User: The target is the probable GTP-binding protein EngB from Burkholderiales: MPQTPAPASAAPSLPTSEDRVALAWMHTARFLTTASTLNQLPTVTVPEIAFVGRSNAGKSTAINTLTQQRQLAFASKKPGRTQHINLFALGKQGVTDAVLADLPGYGYAAVSREDKLRWQRVMLNYLVQRESLSAFVLLCDPRLGLTELDEALLDALRPRVQAGLRFLVLLTKADKLTRAEQAKALSIVRLQAGGGEVRLFSALKKQGVTEVAHLLWQWTHPAGAATTDEPTLVTQVP
The starting nanobody, numbered sequentially along its chain, is: QVQLVESGGGLVQVGGSLRLSCVVSGSYPSFAIMGWYRQAPGKRREMVADIMGKSVTDYAGSVKGRFTISRDNAKKTSYLQMNNVKPEDTGVYYCRLDYIEPYWGQGTQVTVSS

Predicted complex (target, then binder):
């Protein structure tokens, strides 16, 4: 068996076996619950990953692309539910080993002031206090970079990040940039974020899909965690 | 715990200017909304202005163009610059922080005299 693989830089598109596992895992996503207040959320004992960002950053499309479910995020957009947190379970054969949280977008000018205030309190309380939250994905349009609101959110979460909360800044709509613009956006956003991971993403061209799935898999299934090979989900509060 | 302390109130002549300050002790995330509300005698407390981040602002129609809200996150301070004040601007001005839960200051009196 040859020991020398092809140079990694020359064949970036070929998925590894772990890449295939991560993609298959992402495709297990299924609706778990929706909540308009934090006390409606179940207690979760498996890793939880939140998707956050400005309303126009492409979050619903990114979730649907990663999970290959066109309608998964659409259910959260129904009238009267624009300010809900939607939870999705991940795991093969119905055994949940991670949870995704789809948070409503921020900075949306069309909502009433009352809804904006309520949403901000609910979202901030979730992000600051949710014990099961182990990572978040911040969706960002690379043509804008991290906006003032994005940076303010990162600053608010900095104490949790210092305590181990992981994050990914996902530069959506990368297909609208040239390769040179993509490289520039990566450099600028890495500096703005001051940590975490930064990746390019295009739902249209499926750019970055495998890489993101693999990263989220690694964050929820760390190497050397053999003593925790059976994650437990607590779906009911006593 | 979070505490809010307003200052800068007082007597101001019609057409004059006044700057209110609100200092926050405890957690002060810049993503949280800072706001100013006011209550005139015999009236309900009403929103005057709020700010999310450094520049996402909203104003009551009666003060738009005359008042400016700002914040200095390093000093954990919100400001309300009141220009061209009118008699109807008289009232107690309250600072509010919308974070984990709403927090209010104790208020500072503004009196506009002719």
């Amino acid at each position: 068996m040859p020991q020398t693989p092809a140079p990694a830089s020359a064949a970036p598109s070929l998925p590894t076996s772990e890449d295939r596992v991560a993609l298959a895992w992402m495709h297990t996503a299924r609706f778990l619950t929706t909540a308009s207040t934090l006390n409606q959320l179940p207690t979760v004992t498996v890793p939880e990953i939140a998707f956050v960002g400005r309303s126009n950053a492409g979050k619903s499309t990114a979730i649907n692309t990663l999970t290959q479910q066109r309608q998964l995020a659409f259910a959260s957009k129904k009238p009267g539910r624009t300010q809900h947190i939607n939870l999705f379970a991940l795991g093969k054969q119905g055994v949940t080993d991670a949870v995704l949280a789809d948070l409503p977008g921020y900075g949306y000018a069309a909502v009433s002031r009352e809804d904006k205030l309520r949403w901000q309190r609910v979202m901030l309380n979730y992000l600051v206090q949710r014990e099961s939250l182990s990572a978040f994905v911040l969706l960002c349009d690379p043509r804008l970079g991290l906006t003032e609101l994005d940076e303010a959110l990162l600053d608010a979460l900095r104490p949790r990040v210092q305590a181990g909360l992981r994050f990914l800044v996902l530069l959506t709509k990368a297909d609208k940039l040239t390769r040179a613009e993509q490289a520039k956006a990566l450099s600028i956003v890495r500096l703005q974020a001051g940590g975490g991971e930064v990746r390019l993403f295009s739902a249209l061209k499926k750019q970055g899909v495998t890489e993101v799935a693999h990263l989220l898999w690694q964050w929820t299934h760390p190497a050397g965690a053999a003593t925790t090979d059976e994650p437990t989900l607590v779906t009911q509060v006593p | 715990q979070v505490q809010l302390v307003e200052s800068g109130g007082g007597l101001v002549q019609v057409g004059g200017s006044l700057r209110l300050s609100c200092v926050v002790s405890g957690s002060y995330p810049s993503f949280a909304i800072m706001g100013w509300y006011r209550q005139a005698p015999g009236k309900r407390r009403e929103m005057v202005a709020d700010i999310m981040g450094k520049s996402v602002t909203d104003y009551a129609g009666s003060v738009k163009g005359r008042f400016t809200i700002s914040r200095d996150n390093a000093k954990k301070t919100s400001y309300l610059q009141m220009n061209n004040v009118k008699p109807e601007d008289t009232g107690v001005y309250y600072c509010r922080l919308d974070y984990i839960e709403p927090y209010w200051g104790q208020g500072t009196q503004v009196t506009v005299s002719s």

Expert: Every structure and every change in binding here is a prediction, not a measurement.

User: What happens with F to L at position 31, D to G at position 50 and D to T at position 98?

Expert: The binder's F31, in CDR1, lies against target Y106, Q120, M123, L124, A152 and L153. Its D50 (CDR2) and D98 (CDR3) form salt bridges with target R113 and R121, respectively. The variant ranks worse than the start, which remains the working design. No reliable pose emerges, but losing an aromatic ring and both acids plausibly costs packing and charge pairing.

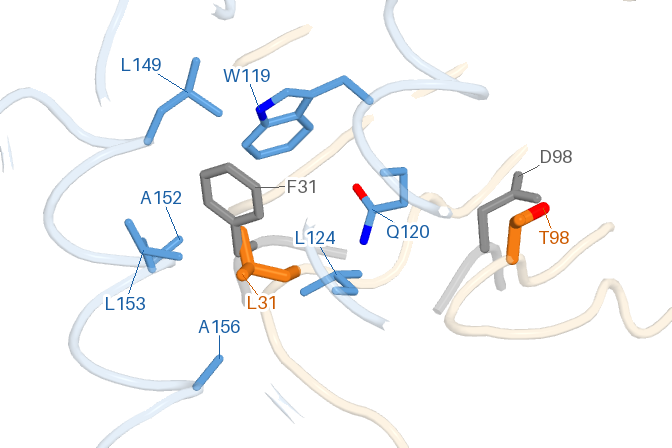
F to L at position 31 and D to T at position 98, with old side chains gray, new ones orange and target residues, including L124 and L153, blue. Dashes in these pictures mark polar contacts in a single prediction; the text follows the consensus of the predictions, so the two can differ.

User: And F to L at position 31, G to N at position 53 and S to D at position 55?

Expert: In CDR2, G53 grazes target E148, L149 and A152, while S55 hydrogen-bonds to E148. The predicted effect is negative. The new contacts are uncertain, though an aspartate beside E148 may be repelled.

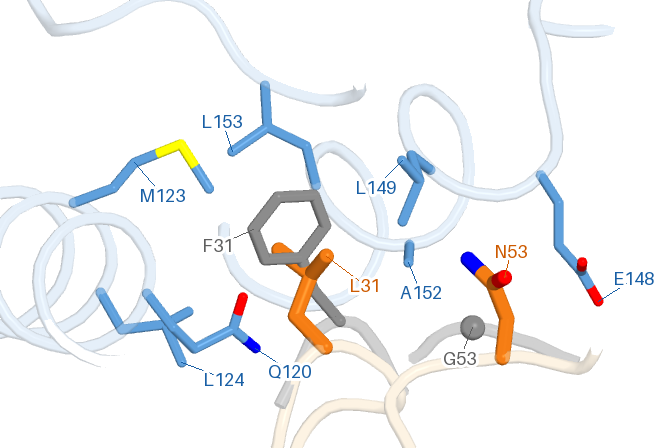
F to L at position 31 and G to N at position 53, near target L124 and E148.

User: What about S to G at position 55, D to T at position 58 and P to K at position 102?

Expert: S55 bonds to target E148, D58 skims target R113 and K116, and P102 lightly touches target R121. This variant is expected to be a weaker binder. Its pose is unclear, but glycine lacks serine's hydroxyl, and a more positive surface probably suits those basic neighbors poorly.

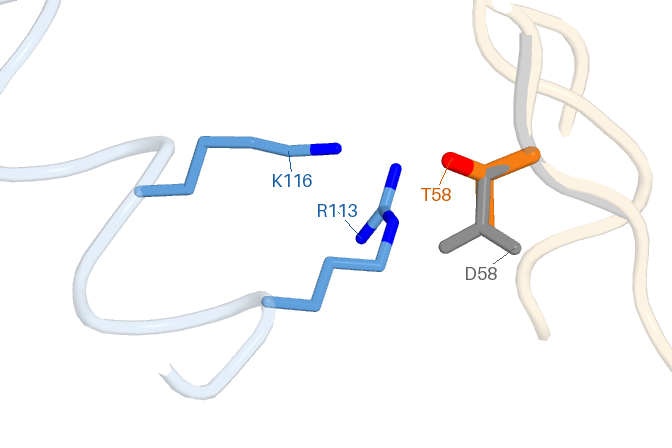
D to T at position 58, overlaid on the earlier pose beside target R113 and K116.

User: How do F to T at position 31, G to E at position 53 and R to D at position 96 fare?

Expert: F31 occupies the target's hydrophobic patch, G53 borders target E148, and R96 sits near the like-charged target R121. The combination is predicted to be deleterious. Without a dependable pose, one guess is that lost packing and an acid near E148 outweigh any relief of repulsion.

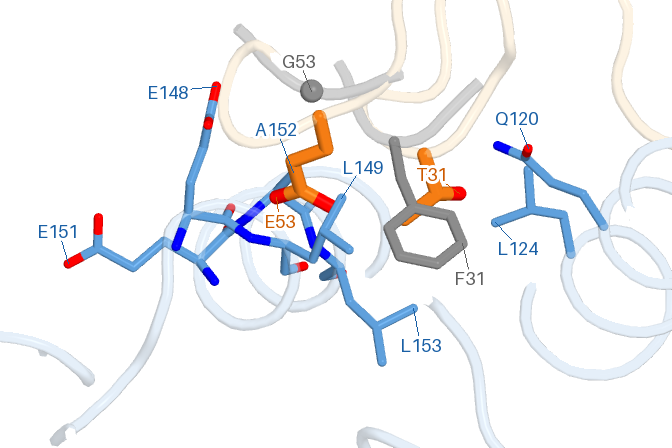
F to T at position 31 and G to E at position 53, overlaid on the earlier pose near target L124 and E148.

User: Suppose F to L at position 31 comes with D to N at position 50 and G to S at position 53?

Expert: F31 and G53 both adjoin target A152, and D50 pairs with target R113. The variant ranks worse. Its placement is unresolved, but neutral asparagine cannot keep the salt bridge, which may compound the loss of the ring.

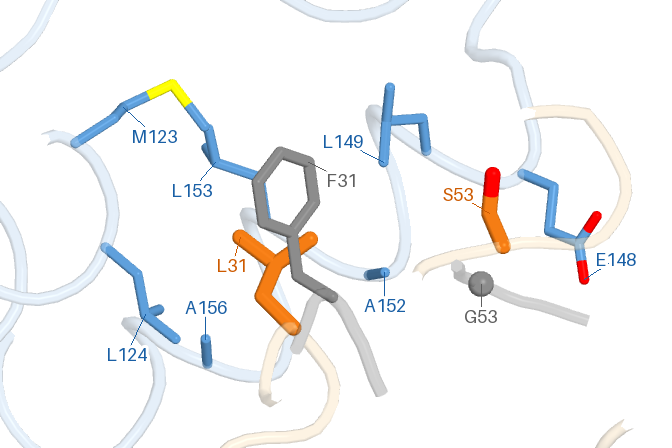
F to L at position 31 and G to S at position 53, near target L124 and A152.

User: What of S to L at position 30, I to L at position 33 and D to K at position 98?

Expert: S30 brushes target A152 and D155, I33 rests on target L117 and Q120, and D98 pairs with target R121. These mutations are expected to reduce affinity. The geometry is uncertain, though reversing the charge facing R121 is a likely cause.

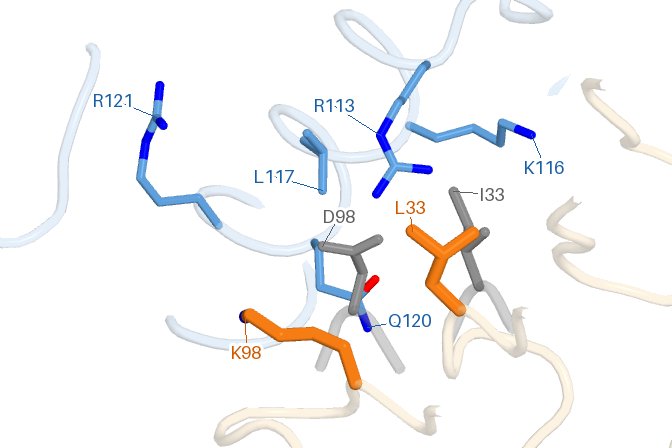
I to L at position 33 and D to K at position 98, near target L117 and R121.

User: What does M to R at position 52 do?

Expert: M52, in CDR2, contacts target Q120 and L149. The variant ranks far better and becomes the working design. R52 keeps both contacts and hydrogen-bonds to Q120, suggesting that a long chain with a polar tip suits this mixed surface. Elsewhere, binder Y99 gains packing against target L124 and A156, and binder I100 against L124.

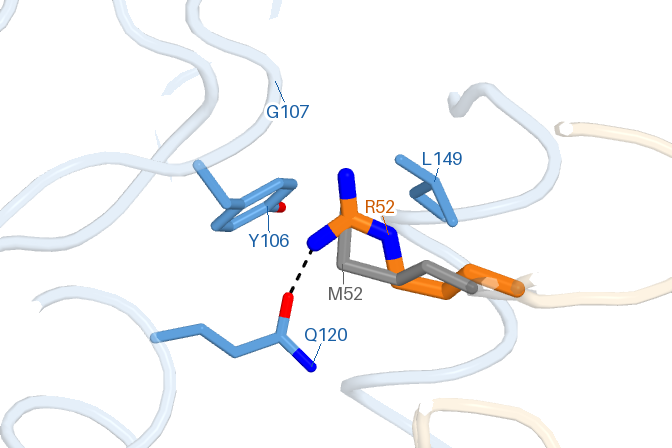
M to R at position 52, with target Q120 and L149.

User: From there, what about F to W at position 31, V to I at position 56 and D to N at position 98?

Expert: F31 fills the hydrophobic patch and makes a backbone hydrogen bond with target Q120. V56 meets target E148 and L149, while D98 touches target L117 and pairs with R121. The predicted effect is strongly negative. No trustworthy pose results; tryptophan may be too bulky, and asparagine forfeits the salt bridge.

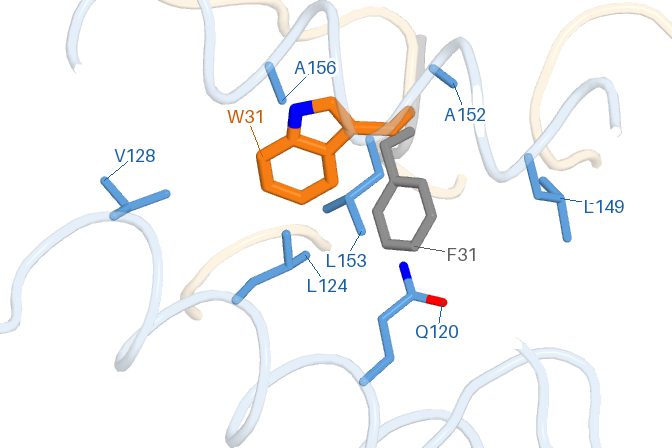
F to W at position 31, overlaid on the earlier pose near target L124 and L153.

User: And R to G at position 52?

Expert: R52 bonds to target Q120 and leans on L149. The variant is expected to be a much weaker binder. Its pose is uncertain, but glycine has no side chain to supply either interaction, which probably explains the drop.

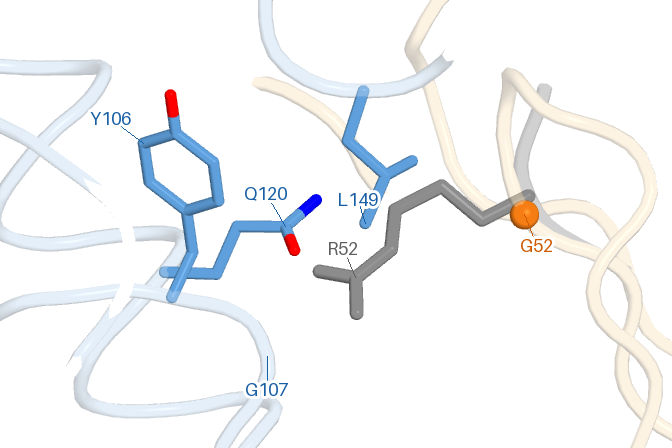
R to G at position 52, overlaid on the earlier pose beside target Q120 and L149.

User: How about F to Y at position 31, I to S at position 33 and I to L at position 100?

Expert: F31 sits in the hydrophobic patch, I33 on target L117 and Q120, and I100 on target L124, N125 and V128. The set is predicted to be beneficial and joins the working design.

Y31 retains most of the ring's contacts, though not Q120 or L149. S33 only grazes its neighbors, and L100 keeps just a backbone hydrogen bond to N125. Binder R96 gains a salt bridge with target E114, D98 gains packing against target R121, and P29 picks up target A156 as Y99 loses it. These shifts may outweigh the lost packing, but no single mutation can be credited.

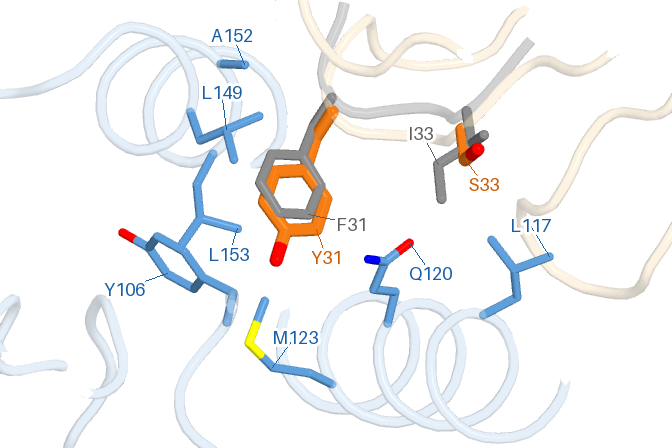
F to Y at position 31 and I to S at position 33, near target Y106, L117 and Q120.

User: What follows from E to R at position 101?

Expert: E101, in CDR3, makes only glancing contact with target R121. The mutation is expected to reduce affinity sharply. There is no reliable pose, and so slight a contact explains little, but repulsion from R121 is plausible.

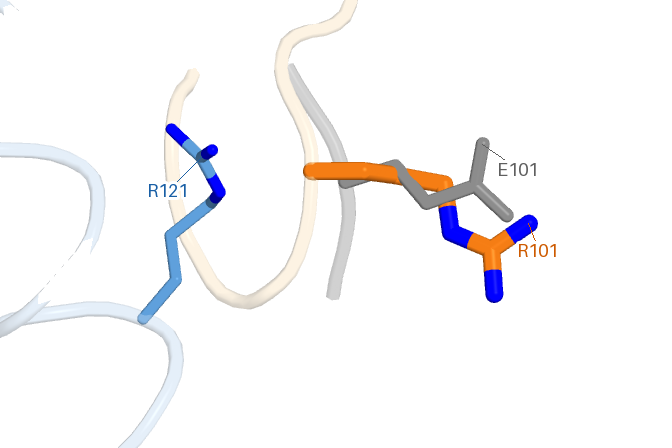
E to R at position 101, overlaid on the earlier pose beside target R121.

User: And S to N at position 30, Y to N at position 31 and L to V at position 100?

Expert: S30 skims target A152, Y31 covers the hydrophobic patch, and L100 has its backbone bond to target N125. The variant ranks far worse. Its contacts are unresolved, but a small, polar asparagine probably cannot replace the ring.

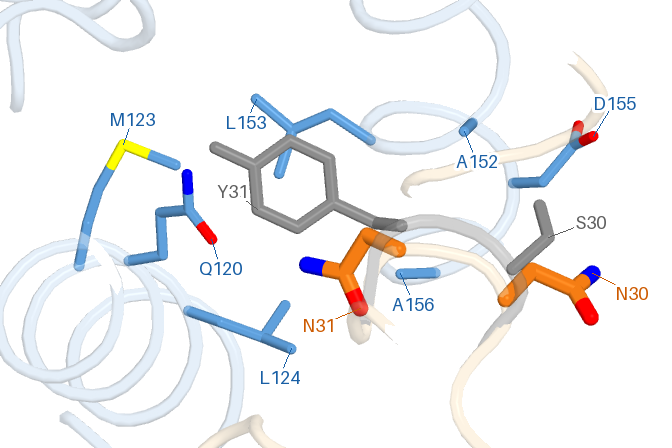
S to N at position 30 and Y to N at position 31, overlaid on the earlier pose near target L124 and A152.

User: What about V to D at position 56, Y to F at position 99 and P to K at position 102?

Expert: V56, Y99 and P102 rest against target L149, L124 and R121, respectively. The mutations are predicted to be strongly deleterious. The pose is in doubt, though an acid near target E148 and a base near R121 could both be repelled.

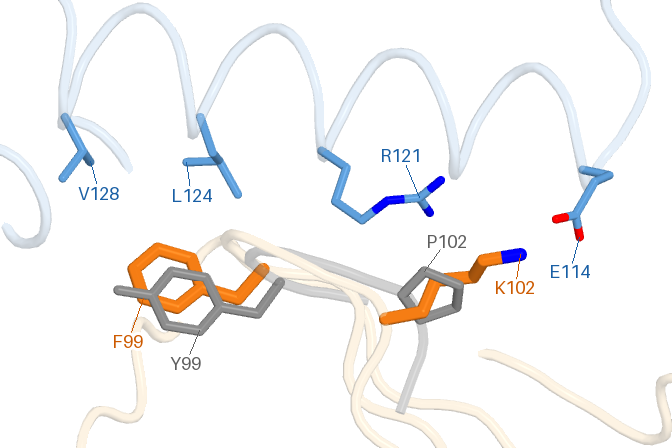
Y to F at position 99 and P to K at position 102, near target R121 and L124.

User: How do P to F at position 29, V to I at position 56 and Y to Q at position 99 fare?

Expert: P29 touches target L124 and A156, V56 target L149, and Y99 target L124. This variant is expected to enhance affinity and becomes the working design.

F29 additionally reaches target V128 and I56 adds target E148, while Q99 makes only faint contacts. Binder S33 gains a hydrogen bond to target Q120, L100 gains packing against L124, and Y31 loses target M123. Larger hydrophobic side chains at 29 and 56 may cover the surface better, although their effects are not isolated.

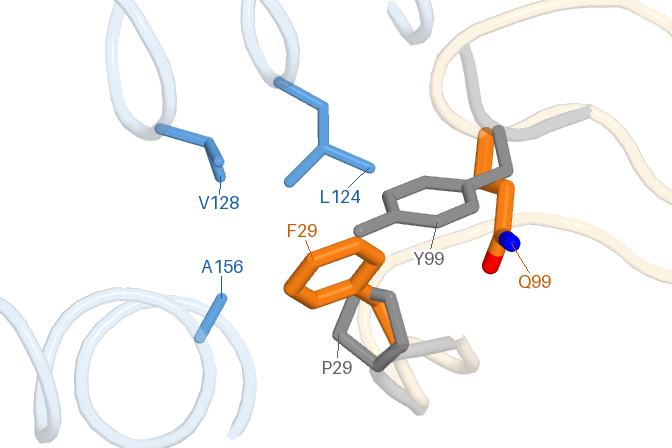
P to F at position 29 and Y to Q at position 99, with target L124, V128 and A156.

User: Which design ranks best overall?

Expert: The one carrying F29, Y31, S33, R52, I56, Q99 and L100, which ranks far better than the start and has a confidently predicted interface: QVQLVESGGGLVQVGGSLRLSCVVSGSYFSYASMGWYRQAPGKRREMVADIRGKSITDYAGSVKGRFTISRDNAKKTSYLQMNNVKPEDTGVYYCRLDQLEPYWGQGTQVTVSS

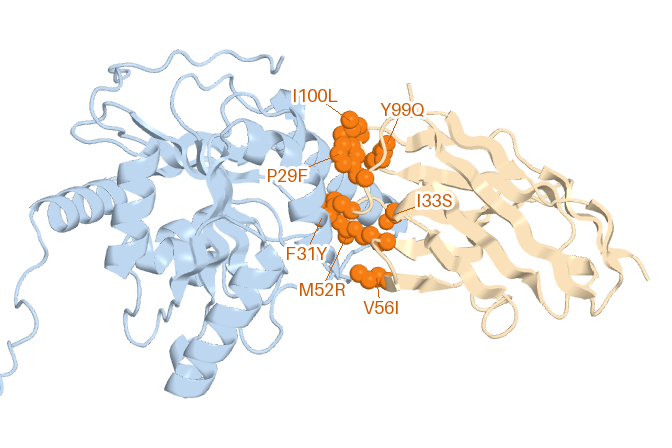
The final complex, with the target pale blue, the binder pale orange and mutated side chains as orange spheres.

User: What does this target want from a binder?

Expert: The predictions favor arginine at binder position 52, against target Q120 and L149, the only gain traced to a single mutation. Evidence from combined mutations supports phenylalanine at 29 and phenylalanine or tyrosine at 31, on the hydrophobic helical surface around target L124. It also supports aliphatic side chains at 56 and 100, and serines at 33 and 55 bonding to target Q120 and E148. Acids at 50, 58 and 98 complement target R113 and R121.

The predictions disfavor glycine at 52 and arginine at 101. Less certainly, they argue against removing those acids, placing a nonaromatic residue or tryptophan at 31, and adding lysines near target R121 or acids near target E148.